# Shaping a minibinder for a PadR-family protein

The target was the transcription regulator PadR N-terminal domain-containing protein from Hyphomonadaceae.

Target sequence: MRHGRGQGKGHGRGRGRRRPLDHGDLRLLILKLISEEPRHGYDLIREIEARTGGAYVPSPGVIYPALEALLDLGWVNAEAEGSRRSFSLTPEGEAELEAEHEAMERIETRLANLLESDRPEDPQDVRGAMWRLRHAVIEAVRSQPDDPNVRKAVADILADAQERIARLGDE

Starting minibinder: MASEEEVEWYKDMAFAEILYALGETPSEETIEKVDKILDKYAEEGARKMKEEGVSVFSVALEVLRRDPDGIEIYFNLILKYL

All structures and binding changes described here were predicted by computer, and none was measured.

## The middle of the first helix and beyond

The first candidate combined Phe15→Ile, Ala16→Glu and Gly23→Arg, and predicted binding was greatly reduced. In the binder's first helix, Phe15 had rested against target Tyr42 and Arg84, and Ala16 against target Tyr42, Pro60 and Tyr64. Gly23, in the following loop, had only grazed target Arg46. The variant could not be placed reliably. A charged glutamate may have been a poor fit among those rings, but no mutation could be blamed alone.

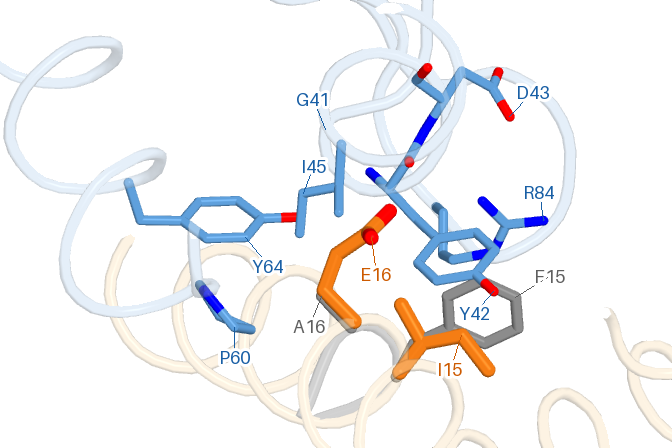
Ala16→Glu and Phe15→Ile overlaid on the earlier pose, with old side chains gray, new ones orange, and target residues including Tyr42, Pro60, Tyr64 and Arg84 blue. The close-ups each come from a single predicted structure, whose polar contacts are dashed; the text goes by what most predictions agree on, which may be fewer bonds.

Asn76→Phe left predicted binding essentially unchanged. This position in the binder's fourth helix had no lasting contact with the target as either residue, so the new ring added nothing to the interface. The starting sequence remained the working design.

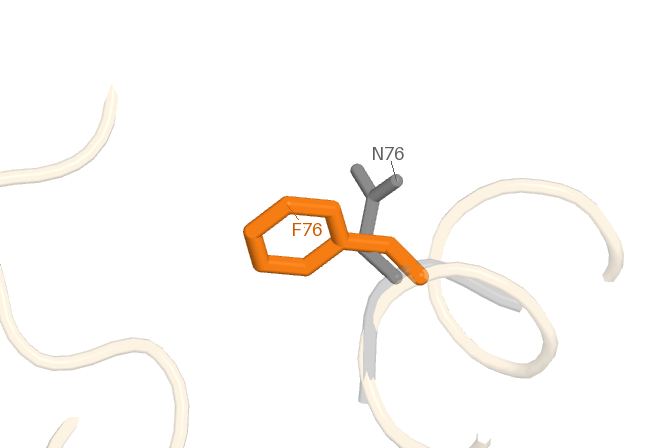
Asn76→Phe, with no target residue near enough to show.

With Phe15→Trp, the binder came out behind in the prediction. The larger ring still lay against target Tyr42 and Arg84, but binder Lys11 and Asp12 lost their hydrogen bonds to the backbone of target Ser83 and Arg85, respectively. New contacts with target Tyr64 and Phe87 apparently did not compensate for that disturbance.

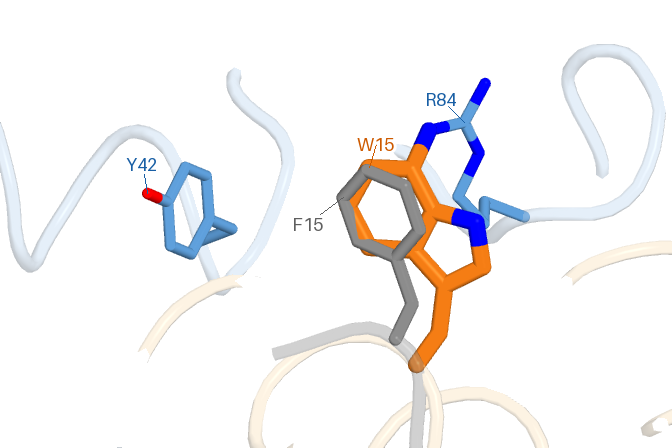
Phe15→Trp beside target Tyr42 and Arg84.

Combining Phe15→Trp with Tyr20→Ala and Glu24→Phe sharply reduced predicted binding and left no dependable pose. Binder Tyr20 had covered target Ile45 and the loop from Val57 to Pro60, hydrogen-bonding to the Val57 backbone. Binder Glu24, in a loop, had merely brushed target Arg46. Since the tryptophan alone had cost less, removing the well-connected tyrosine was a plausible source of the extra damage.

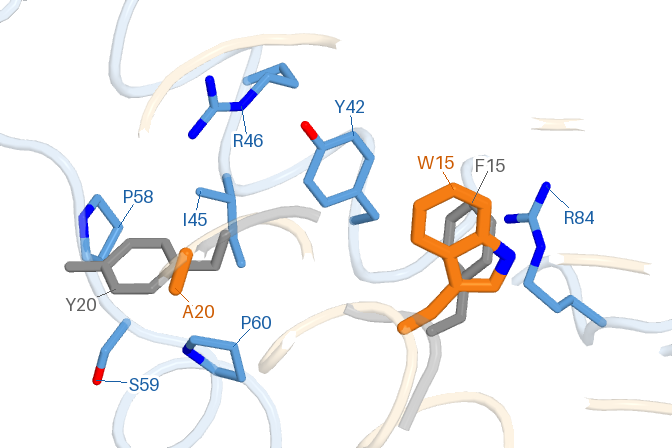
Tyr20→Ala and Phe15→Trp overlaid on the earlier pose, near target Tyr42, Ile45, Pro60 and Arg84.

Leu19→Trp reduced predicted binding. Both side chains reached from the first helix to target Tyr42, so the added bulk found no new partner. Meanwhile, in the binder's second helix, Asp35 traded its hydrogen bond with target Ser83 for simple packing, and Asp39 lost its packing against that serine. The larger ring may have disturbed how both helices sat.

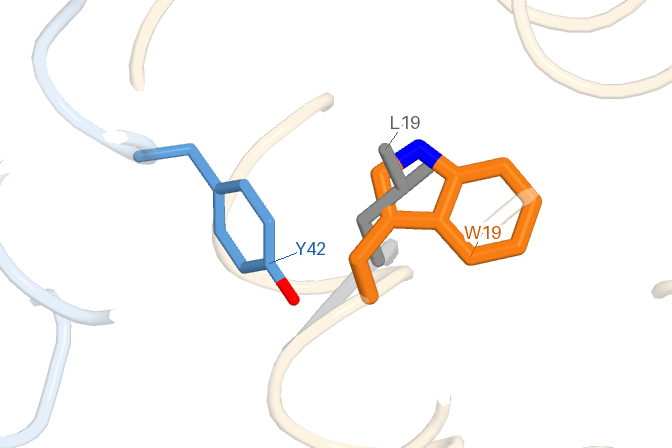
Leu19→Trp at target Tyr42, with the old binder overlaid on the new pose.

## Around target Arg85 and the Pro60 loop

Asp12→Ala put the binder far behind in the prediction. From the first helix, Asp12 had formed a salt bridge with target Arg85, hydrogen-bonded to that residue's backbone and contacted target Tyr64. The alanine variant had no trustworthy pose, probably because a methyl group can neither pair with a positive charge nor accept a hydrogen bond.

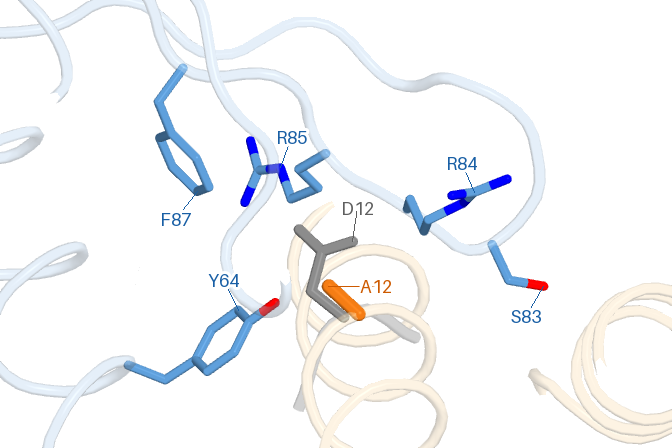
Asp12→Ala among target Tyr64, Ser83, Arg84, Arg85 and Phe87.

For Tyr20→Glu, predicted binding was heavily reduced. The tyrosine had offered a broad ring to target Ile45, Pro58 and Pro60, whose side chains are nonpolar. Glutamate brought a charge that prefers water, a likely reason why no convincing arrangement of the complex emerged.

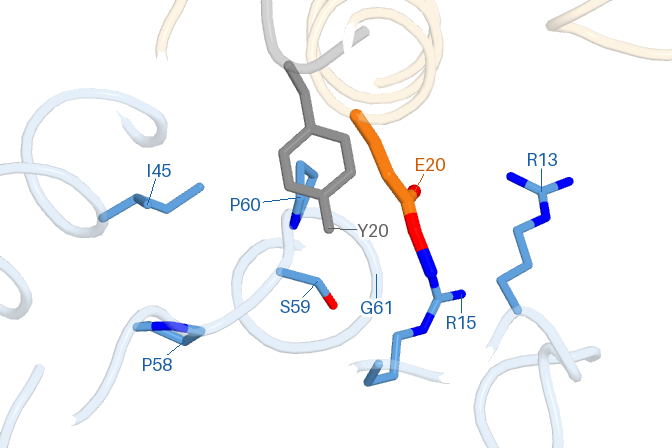
Tyr20→Glu with target residues including Ile45, Pro58, Ser59 and Pro60.

The candidate carrying Asp12→Gln came out far behind in the prediction, and its placement was uncertain. Glutamine can form hydrogen bonds, but it is longer than aspartate and has no charge to offer target Arg85. Together with the alanine result, this suggested that the site needed aspartate's charge, its short reach, or both.

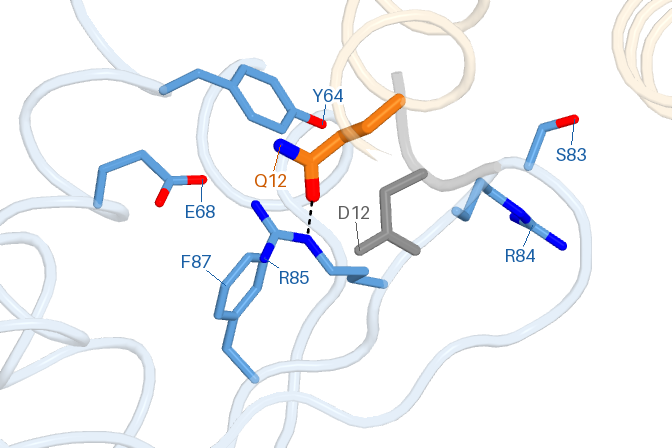
Asp12→Gln with target residues including Tyr64, Glu68 and Arg85.

Trp9→Ile, Tyr20→Asp and Asp35→Tyr together greatly reduced predicted binding. Binder Trp9, in the first helix, had touched target Tyr64, Leu67, Glu68, Leu71 and Arg85. Binder Asp35 had made a hydrogen bond to target Ser83 and a salt bridge to Arg84. No reliable pose remained, and the three effects could not be separated, although an acid at position 20 echoed the glutamate candidate.

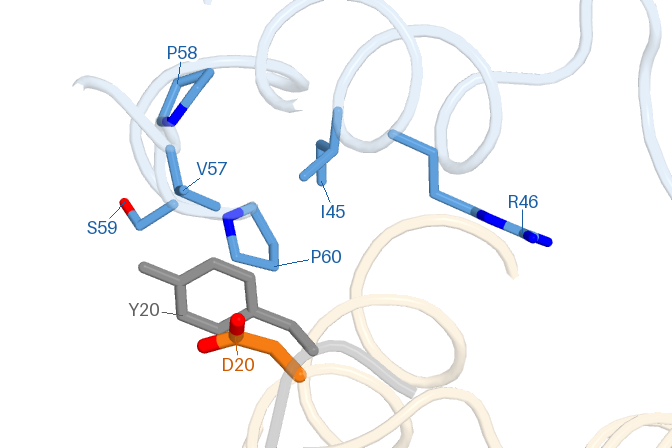
Tyr20→Asp near target Ile45, Arg46 and Val57 through Pro60.

After Asp39→Ser, predicted binding was about the same. The aspartate had leaned on target Ser83 from the second helix, whereas the shorter serine scarcely reached it. That contact seemed dispensable, and the working design was still the starting sequence.

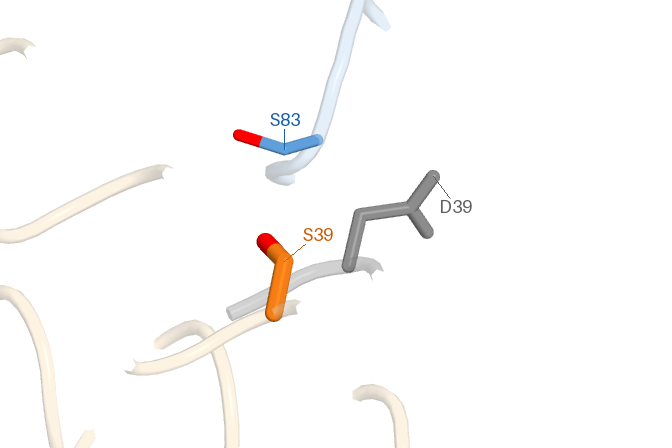
Asp39→Ser next to target Ser83.

## Along target Tyr64 and Ser83

Trp9→Ala improved predicted binding. Alanine gave up the tryptophan's broad contact with the target helix bearing Tyr64 and only skimmed target Arg85. The binder shifted, and its Asp12 gained a hydrogen bond to target Tyr64 and a backbone-to-backbone one with Ser83, although binder Lys11 lost its own bond to that serine. Despite its many contacts, the large ring may have held the binder out of a more favorable position. This candidate became the working design.

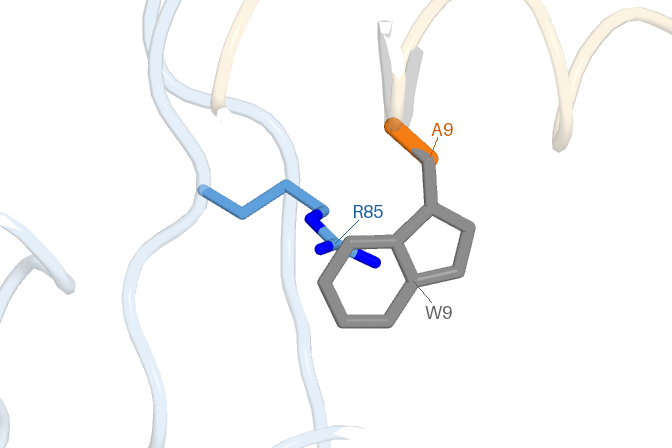
Trp9→Ala near target Arg85, with the old binder overlaid on the new pose.

Adding Tyr20→Leu, Leu38→Phe and Leu82→Lys left the binder far behind in the prediction. Leu20 met target Tyr42, Ile45 and Pro60, but lacked tyrosine's contacts with Pro58 and Ser59 and its hydrogen bond to Val57. Binder position 38, in the second helix, lost a faint touch on target Ser83, while position 82 stayed off the interface. The pose shifted too. Nonpolar character alone may not have sufficed at position 20, though the other mutations could have contributed.

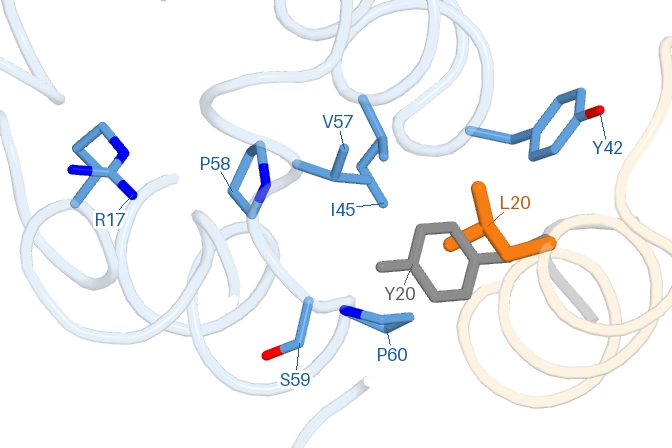
Tyr20→Leu among target residues including Tyr42, Ile45, Val57 and Pro60.

A candidate with Glu8→Leu, Met13→Arg and Ala16→Gly, all in the first helix, came out ahead in the prediction. Leu8 kept the contact with target Ala80 and added one with Arg85, whose hydrocarbon stem can suit a leucine. Arg13 lay against target Tyr64 as methionine had, while Gly16 only brushed target Tyr42, Pro60 and Tyr64. Binder Asp12 lost a hydrogen bond to target Tyr64, and binder Tyr20 lost its bond to target Val57. No single mutation could be credited, and all three entered the working design.

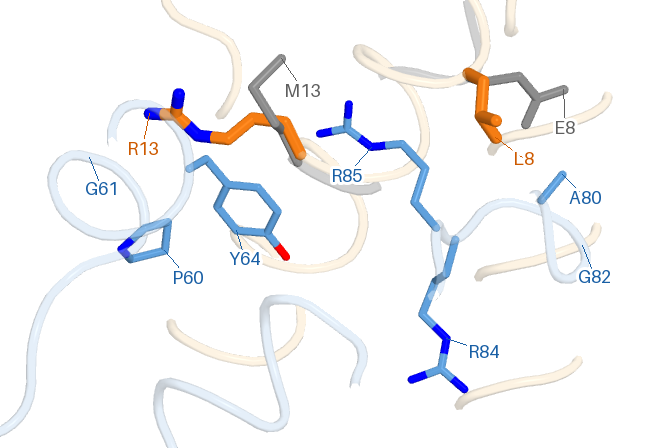
Glu8→Leu and Met13→Arg with target residues including Pro60, Tyr64, Ala80 and Arg85.

With Ala46→Leu, predicted binding improved. Neither residue at this second-helix position made steady contact with the target. Elsewhere, binder Leu8 gained packing against target Ser83, and binder Asp35 against target Gly82 and Ser83. The effect was presumably indirect, perhaps through the way the binder's helices fitted together. The mutation was carried forward.

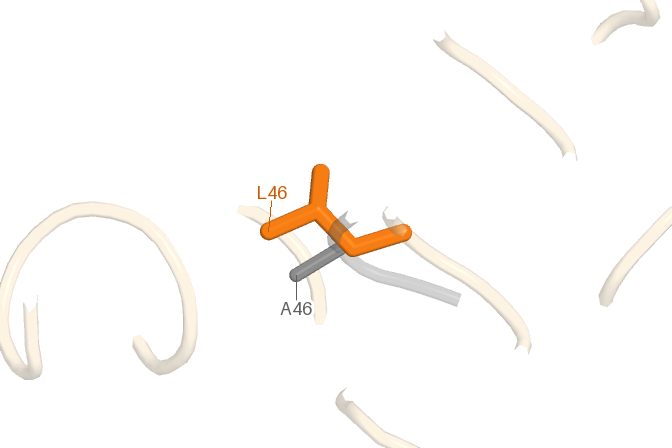
Ala46→Leu, with no target residue close enough to appear.

## Across the face from target Ala80 to Tyr42

Phe15→Asp reduced predicted binding. Phenylalanine had been lying across target Ser83 and Arg84, and aspartate kept only the arginine contact, without forming a salt bridge. Binder Leu8 also lost its contact with target Ser83, and binder Leu19 its backbone hydrogen bond to target Tyr42. The ring's surface apparently offered more than an opposite charge did.

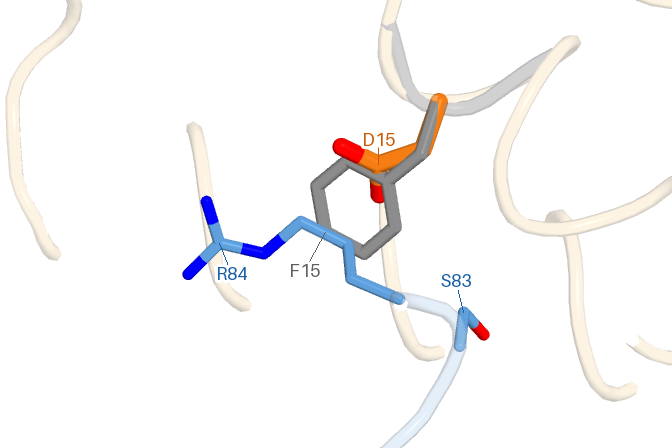
Phe15→Asp beside target Ser83 and Arg84.

The Leu8→Tyr candidate fell behind in the prediction. Leucine had touched target Ala80, Ser83 and Arg85, but tyrosine retained only Ala80. A compact, branched side chain seemed to fit this spot better than a long, flat one, and Leu8 stayed.

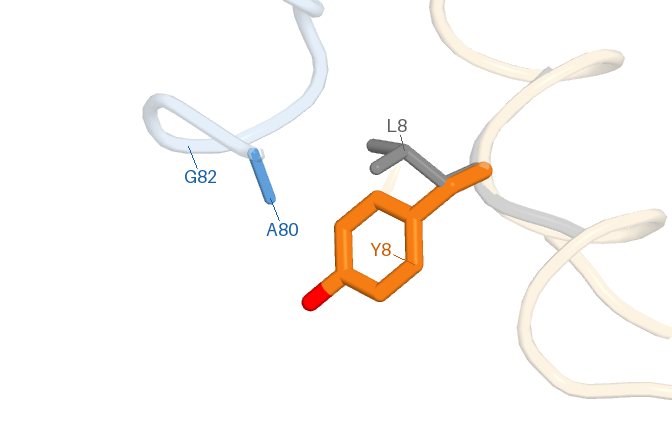
Leu8→Tyr near target Ala80 and Gly82, with the old binder overlaid on the new pose.

Gly16→Ala, Tyr20→His and Arg66→Glu jointly reduced predicted binding. Ala16 restored packing against target Tyr42, Pro60 and Tyr64, while His20 kept target Ser59 and Pro60 but lost Ile45. Position 66, in the binder's third helix, had no stable target contact either way. Binder Asp12 gained hydrogen bonds to target Tyr64 but lost those to the Ser83 and Arg85 backbone. That trade or the smaller ring could have mattered, but neither was tested alone.

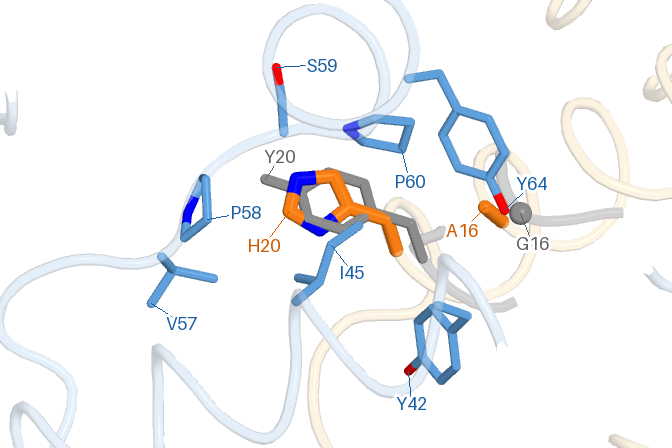
Tyr20→His and Gly16→Ala among target residues including Tyr42, Ile45, Pro60 and Tyr64.

Glu24→Asp made little difference to predicted binding. Glutamate in this binder loop had lightly touched target Tyr42 and Arg46, and the shorter aspartate grazed only Tyr42. Little seemed to depend on those contacts, and the mutation was not kept.

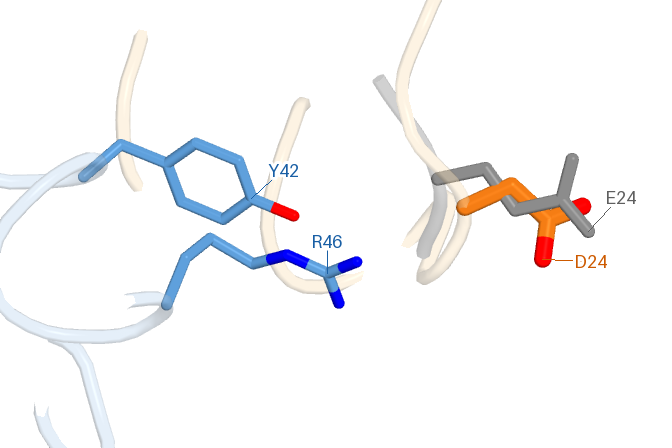
Glu24→Asp near target Tyr42 and Arg46.

## The interface as a whole

The best design carried Glu8→Leu, Trp9→Ala, Met13→Arg, Ala16→Gly and Ala46→Leu. It came out far ahead of the starting sequence in the prediction, with a confidently modelled interface.

Final sequence: MASEEEVLAYKDRAFGEILYALGETPSEETIEKVDKILDKYAEEGLRKMKEEGVSVFSVALEVLRRDPDGIEIYFNLILKYL

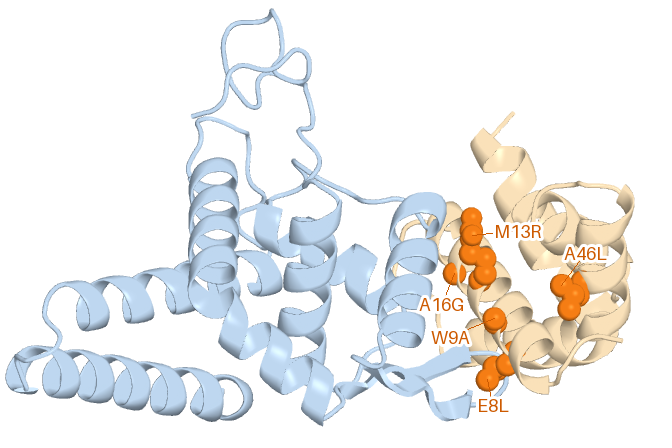
The final complex, with the target pale blue, the binder pale orange and side chains that differ from the start shown as orange spheres.

The predictions favored a binder with two anchors on its first helix. One was aspartate at position 12, pairing with target Arg85 and bonding to the nearby backbone. The other was tyrosine at position 20, covering target Ile45, Ser59 and Pro60. Between them, phenylalanine at 15 suited target Ser83 and Arg84, and leucine at 19 suited target Tyr42. Binder Asp35 added hydrogen bonds to target Ser83, though it was never changed alone.

Around those anchors, the predictions preferred a small alanine to tryptophan at binder position 9, leucine to tyrosine at 8, and leucine to alanine at 46, away from the interface. Arg13 and Gly16 were supported only as part of a combination. The changes to avoid, by the same predictions, were neutral replacements for Asp12, an acid at 15 or 20, and tryptophan's extra bulk at 15 or 19. Every candidate that gave up Tyr20 had reduced predicted binding.